# Shaping a minibinder against acetolactate synthase

The target was acetolactate synthase from Rhodobacterales, possibly a single domain of it.

Target sequence: MRDTLSFSVLAFAGLGLWAQPTLAAELPNLPSGLVPQLLEEFVEVKPDGIFTYARFRFVAPELSDNASLDYEALADDFLVLCEQYALPKLSDQPEPIDRVIISFSDRAIEFGLSDPDAIQFFEQFTLKSGACIWEQF

Starting binder sequence: MSERERRREEVVRVFGITFRRPPNDDRERLRRIARRLFIMIGFEAEPEDVEEVVEEIERELER

Co-folded model of the target and the binder:
């Protein structure tokens, strides 16, 4: 008689570790043609005392090797990821999510650190009525 | 070719992060941008950190 499904062992990464492969949700095709890998995703409750953020952090090494994949080329990718990847994964989230932050980096960077040699792009969206509303810088 | 060059002139890169070039006419706007950058990366910034980033943005805007 198993106390806990081998669940715990297999599902660990999904909760406390954030480094779980996204086998359940496939990434959509991105308008730029970028093929990123999800590094981690997690919910941050009011780090600024105001908003609860859902973060989706991606790595794409090809950003360092392909200058045509610049900020303007990736602009539509963020919205696609917010609407087609983030929203579905957040629909059953018990805590209200105010904002979604999506990032691409050419290399894995520990959350909360900066790397001036990295190539990184961030965008933020307000979640309202089941839609992603772009929060321009 | 020149279109690509124009697009690069419309952005700035600060500490590895690329974003749309802001107007350089309001230092308080630059502080808001700096604070937003810190939220984006998840760095817990002190007021001194915000001023340091504002200075770096200003340097990039002069280039």
């Amino acid at each position: 008689m198993r106390d806990t499904l081998s669940f715990s062992v297999l599902a660990f990464a999904g909760l406390g570790l954030w480094a779980q492969p996204t086998l359940a949700a496939e990434l959509p095709n991105l308008p730029s043609g970028l093929v990123p890998q999800l590094l981690e995703e997690f919910v941050e409750v009011k780090p600024d005392g105001i908003f609860t953020y859902a973060r989706f952090r991606f790595v794409a090494p090809e950003l360092s090797d392909n200058a045509s994949l610049d900020y303007e080329a990736l602009a539509d990718d963020f919205l696609v990821l917010c609407e087609q990847y983030a929203l579905p994964k957040l629909s059953d989230q018990p805590e209200p999510i105010d904002r979604v932050i999506i990032s691409f980096s050419d290399r894995a960077i520990e959350f909360g650190l900066s790397d001036p040699d990295a190539i990184q792009f961030f965008e933020q969206f307000t979640l309202k009525s089941g839609a992603c509303i772009w929060e321009q810088f | 070719m020149s279109e690509r060059e124009r697009r690069r002139e419309e952005v700035v890169r600060v500490f590895g992060i690329t974003f749309r070039r802001p107007p350089n006419d309001d230092r308080e706007r630059l502080r808001r941008i700096a604070r937003r950058l810190f939220i984006m990366i998840g760095f817990e910034a002190e007021p001194e950190d915000v001023e340091e980033v504002v200075e770096e943005i200003e340097r990039e805007l002069e280039r």

All structures and outcomes here were predicted computationally, and none was checked by experiment.

## The binder's central loop and second helix

In round 1, when the binder took isoleucine in place of Arg20, its complex was predicted to form less readily, so the starting design remained the reference. This loop residue left target Tyr71 for Gln136, the pose shifted, and binder Arg13 lost its hydrogen bonds to the target backbone.

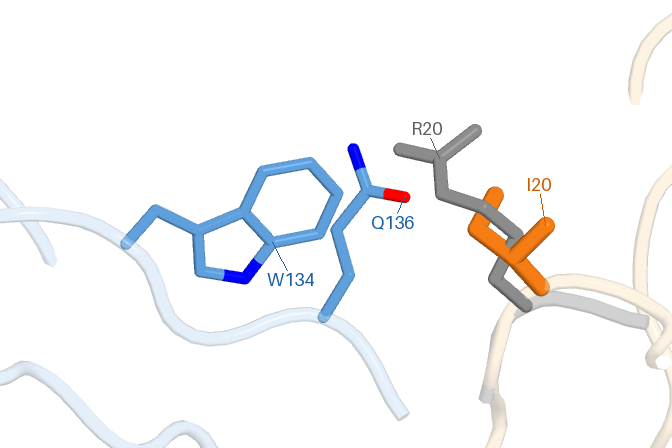
Isoleucine (orange) in place of Arg20 (gray) near target Trp134 and Gln136 (blue), with the old binder laid onto the new pose. The close-ups each come from a single predicted structure, whose polar contacts are dashed; the text goes by what most predictions agree on, which may be fewer bonds.

Carrying leucine in place of Ile41, the binder in round 2 was predicted to bind worse than the reference. Leucine still met target Phe122 from the second helix, but the backbone hydrogen bond to target Gly112 disappeared. Even between similar hydrophobic side chains, branching apparently mattered.

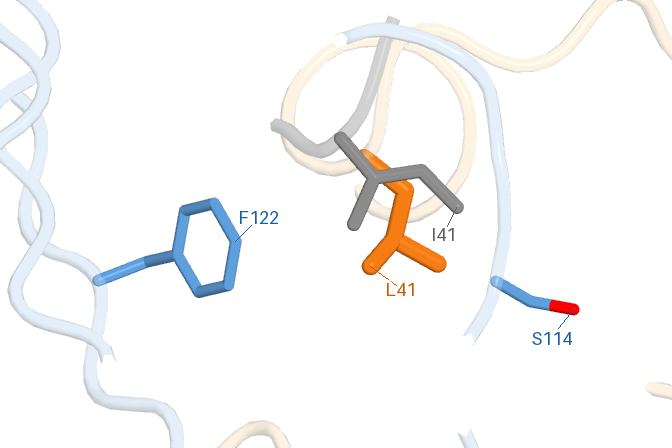
Leucine in place of Ile41, with target Ser114 and Phe122.

## The target's loop and strand from Gly112 to Phe122

Predicted binding with arginine in place of Ile17 improved in round 3, and this design became the reference. The first-helix residue moved from target Phe122 to Ile119 and Phe121 as the pose shifted, while binder Glu10 gained hydrogen bonds to target Gln120 and the Asp115 backbone. Arginine's long stem can lie against hydrophobic groups, although the benefit may have come from the wider rearrangement.

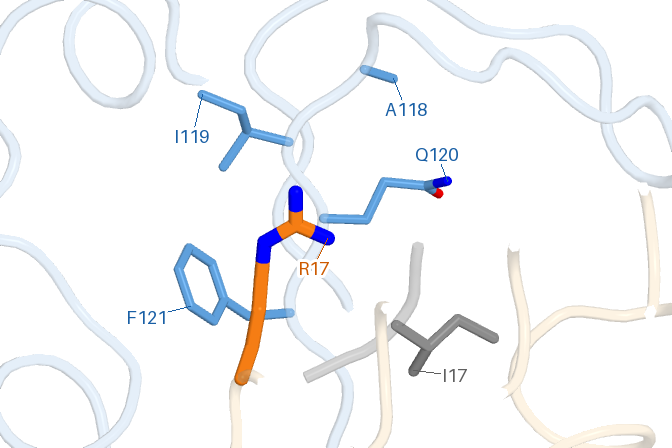
Arginine in place of Ile17 near target Ile119 and Phe121, with the old binder overlaid on the new pose.

With leucine in place of Phe43, the modelled complex in round 4 seemed far more loosely bound. In the binder's loop after the second helix, phenylalanine had covered target Gly112, Leu113 and Ser114, whereas leucine reached only Gly112. A broad, flat ring may have suited that stretch better.

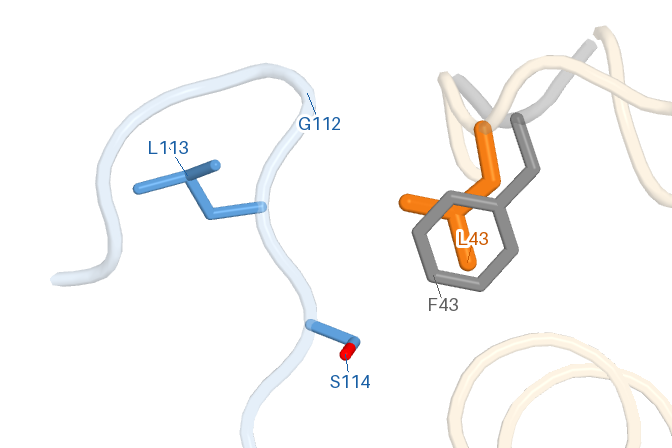
Leucine in place of Phe43, with target Gly112, Leu113 and Ser114.

Here is what lysine in place of Glu10 did in round 5: it sharply lowered predicted affinity. This first-helix position kept its hydrogen bond to target Gln120 but lost both the Ser114 contact and the bond to the Asp115 backbone. Glutamate accepts hydrogen bonds whereas lysine donates them, which probably contributed.

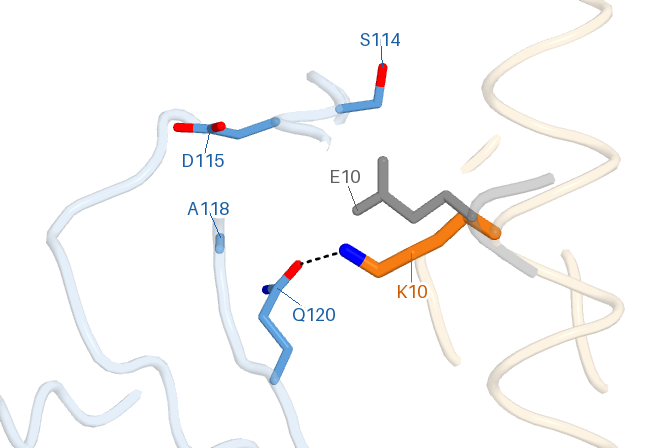
Lysine in place of Glu10, with target Ser114, Asp115 and Gln120.

When the binder took glutamine in place of Thr18 in round 6, its complex was expected to form more readily, and the substitution joined Arg17 in the reference. Glutamine preserved the contact with target Tyr71, added Phe121 and hydrogen-bonded to the Phe122 backbone. Its longer reach from the first helix seemed to outweigh the loss of binder Glu10's hydrogen bonds.

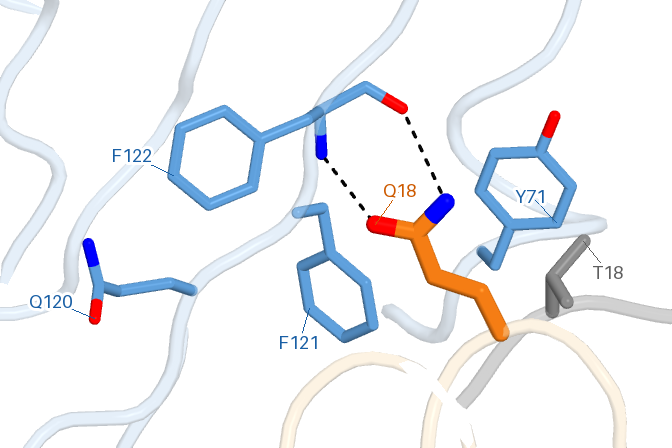
Glutamine in place of Thr18, with target Tyr71, Phe121 and Phe122.

Carrying leucine in place of Phe43, the updated binder in round 7 was predicted to bind far worse than the reference. Here phenylalanine had no stable partner and leucine touched target Gly112, so local contacts did not explain the result. The cost may have been indirect, since binder Arg7 lost target Gly112 and binder Met40 lost target Ile101.

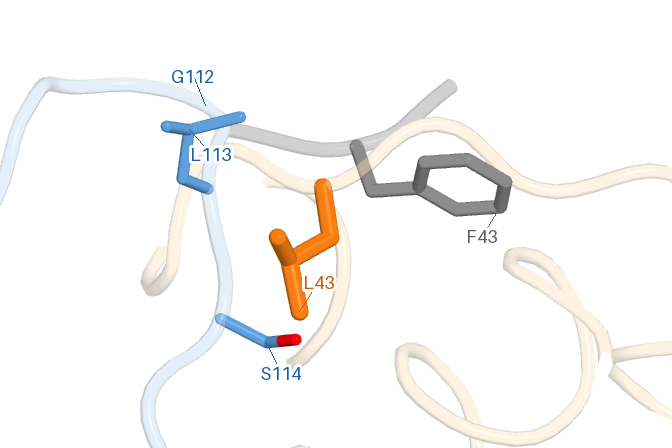
Leucine in place of Phe43, beside target Gly112 through Ser114.

Computed binding with glutamate in place of Arg17 worsened greatly in round 8. Arginine had rested against target Ile119, but glutamate found no lasting contact, and binder Gln18 lost its bond to the target's Phe122 backbone. A shorter, acidic side chain probably matched this hydrophobic surface poorly.

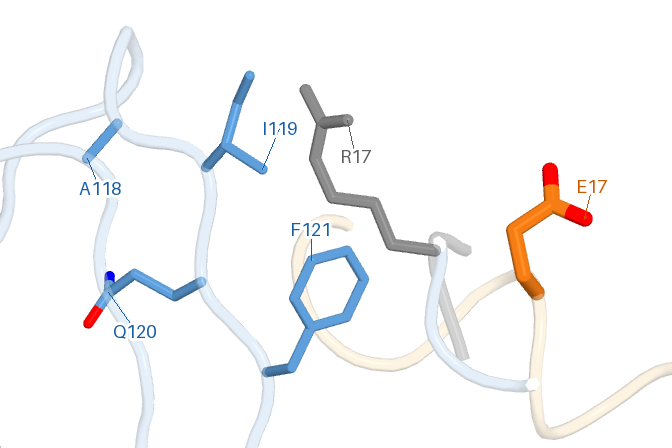
Glutamate in place of Arg17, with target Ala118 through Phe121.

With tryptophan in place of Arg13, the modelled complex in round 9 appeared much more loosely bound. This first-helix residue exchanged target Pro116 for Ala118. The rigid ring may have fitted the target loop less well than flexible arginine, but so small a contact change hardly accounted for the drop.

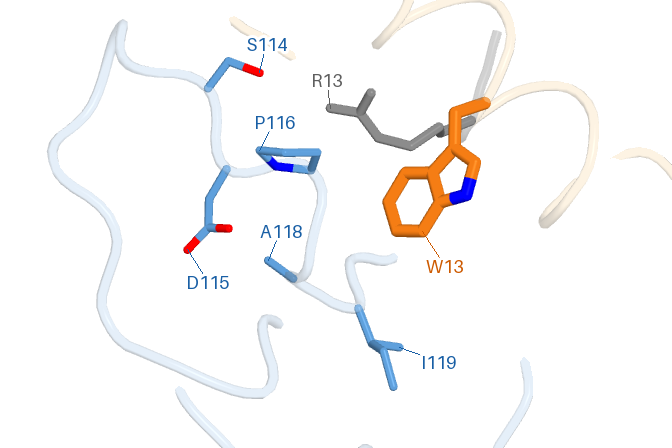
Tryptophan in place of Arg13, with target Pro116 and Ala118.

The effect of leucine in place of Arg7, in round 10, was to lower predicted affinity. From the first helix, arginine had lain against target Gly112 and hydrogen-bonded to its backbone. Leucine, whose side chain cannot form that bond, only grazed Gly112 and Ser114.

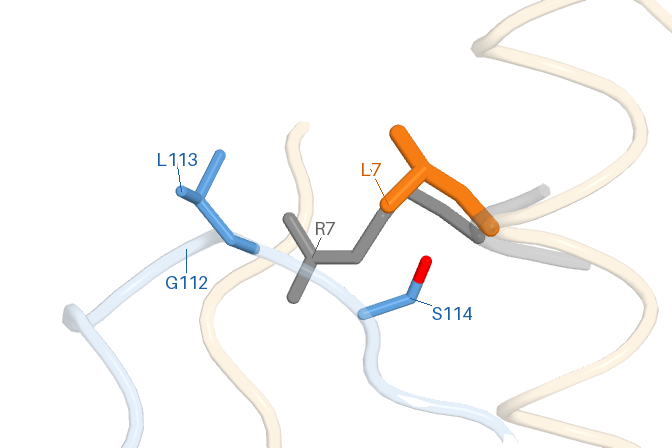
Leucine in place of Arg7, with target Gly112, Leu113 and Ser114.

When the binder took phenylalanine in place of Arg7 in round 11, its complex was predicted to form less readily. The ring did settle against target Gly112 and Leu113, but the hydrogen bond was again missing. Together, the two substitutions suggested that hydrophobic contact could not replace arginine's polar interaction.

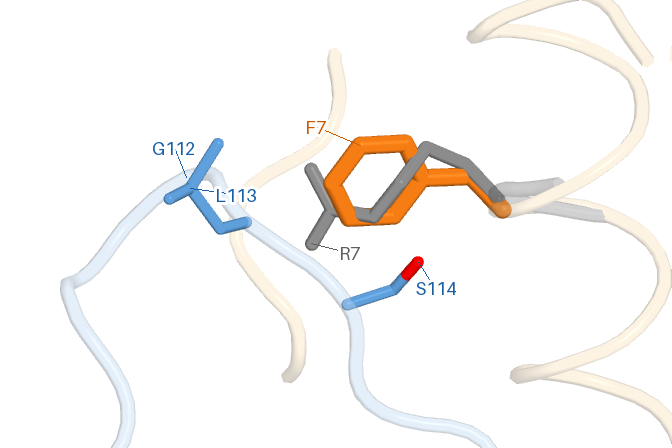
Phenylalanine in place of Arg7, beside target Gly112 through Ser114.

## Around the target's aromatic side chains

Carrying leucine in place of Pro22, the binder in round 12 was predicted to bind better than the reference and replaced it. Proline had made no consistent contact from the central loop, whereas leucine reached target Phe137, plausibly shielding its hydrophobic ring. Farther away, binder Glu3 gained a hydrogen bond to target Ser114, and binder Glu10 recovered its bonds to target Asp115 and Gln120.

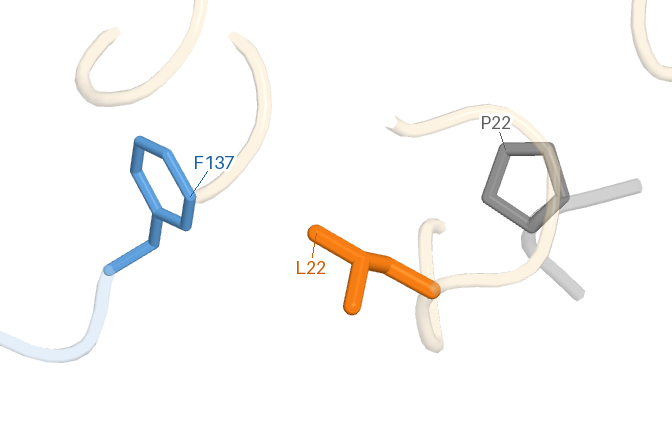
Leucine in place of Pro22, with target Phe137.

Predicted binding with asparagine in place of Arg17 worsened in round 13. In this reference, arginine bonded to the backbone of target Ala118 and leaned on Phe121, while asparagine merely brushed target Tyr71. Like glutamate, it was probably too short to do arginine's job.

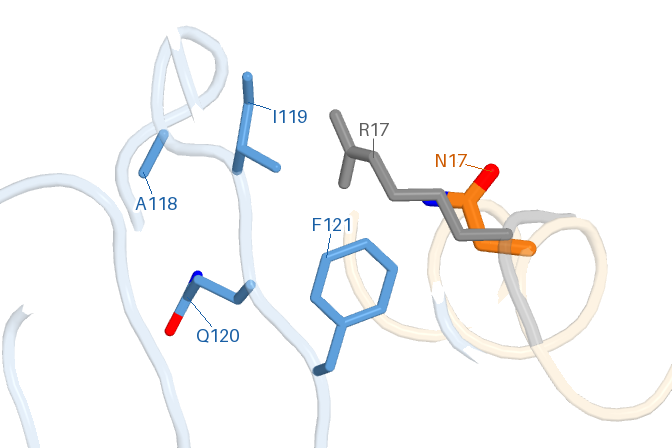
Asparagine in place of Arg17, with target Ala118 through Phe121.

With alanine in place of Ile41, the modelled complex in round 14 seemed more loosely bound. Alanine scarcely reached target Phe122, against which isoleucine had sat, and binder Glu3, Arg7 and Arg17 lost hydrogen bonds. A methyl group likely offered the ring too little surface.

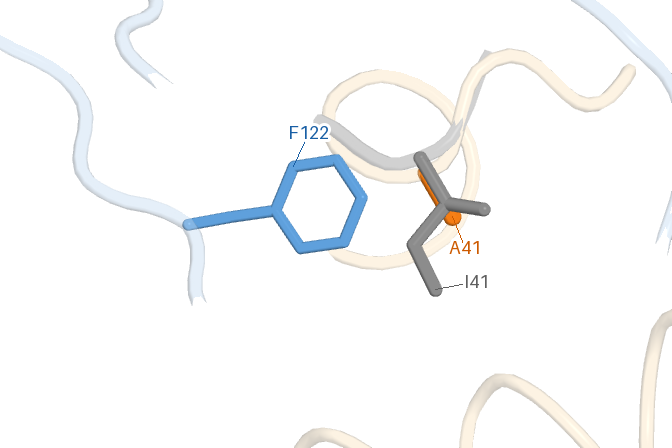
Alanine in place of Ile41, with target Phe122.

Here is what leucine in place of Phe19 did in round 15: it lowered predicted affinity steeply. At the end of the first helix, phenylalanine had bridged target Tyr71 and Phe137, and leucine held on to neither. Spanning those rings appeared to require a larger, perhaps aromatic, side chain.

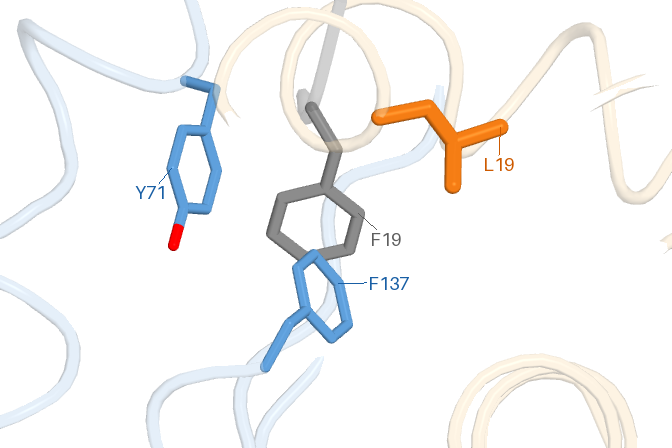
Leucine in place of Phe19, with target Tyr71 and Phe137.

## The binder's second helix against the target's strands

When the binder took leucine in place of Ile41 in round 16, its complex was expected to form less readily. As in round 2, contact with target Phe122 survived while hydrogen bonds were lost, this time from binder Glu3, Arg7 and Arg17. Isoleucine's shape may have helped seat the whole binder.

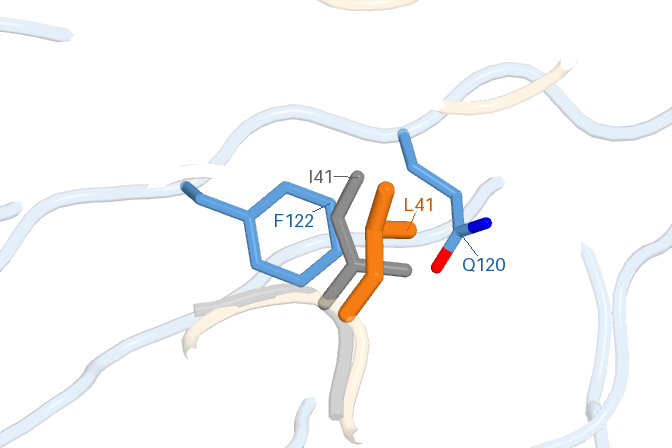
Leucine in place of Ile41, with target Gln120 and Phe122.

Carrying valine in place of Ile39, the binder in round 17 was predicted to bind about as well as the reference, which was retained. Valine kept the contact with target Tyr53 and the hydrogen bond from its own backbone to target Arg55. It lost target Asp48, which apparently contributed little.

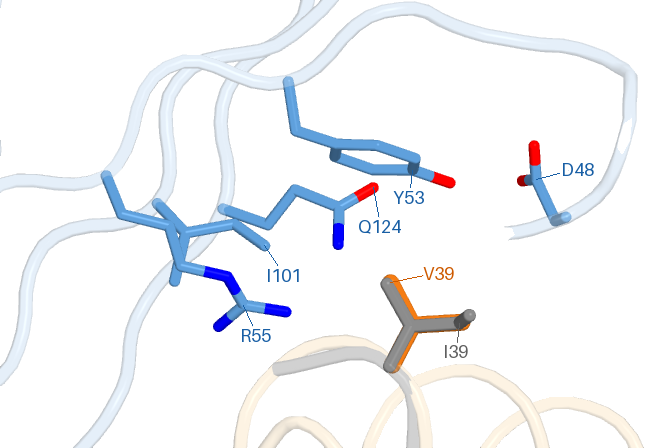
Valine in place of Ile39, with target Asp48, Tyr53 and Arg55.

## The interface as a whole

The best design came from round 12 and combined Arg17, Gln18 and Leu22. It was predicted to bind far better than the starting design, with a confidently modelled interface.

Final binder sequence: MSERERRREEVVRVFGRQFRRLPNDDRERLRRIARRLFIMIGFEAEPEDVEEVVEEIERELER

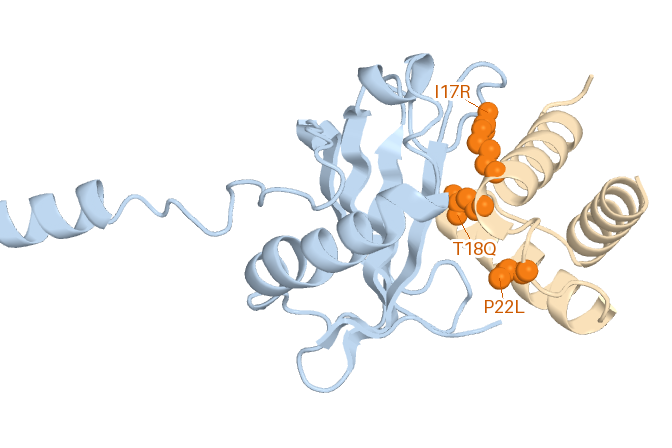
The final complex, with the target pale blue, the binder pale orange and the substituted side chains as orange spheres.

Along the target's Gly112 to Phe122 stretch, the predictions favored long polar binder side chains able to hydrogen-bond to the backbone: Arg7, Glu10, Arg17 and Gln18. On the binder, they also preferred Arg13 to tryptophan and Phe43 to leucine.

Around the target's aromatic rings, they favored well-fitted hydrophobic groups: binder Phe19 between target Tyr71 and Phe137, binder Leu22 on Phe137, and binder Ile41 on target Phe122. Binder Arg36 and Met40 made broad contacts but were never varied, while position 39 accepted either isoleucine or valine.

The predictions argued against shortening binder Arg17, reversing the charge of Glu10, trading the arginines at 7, 13 or 20 for the hydrophobic residues tried, shrinking Ile41, or treating leucine as a stand-in for Phe19, Ile41 or Phe43.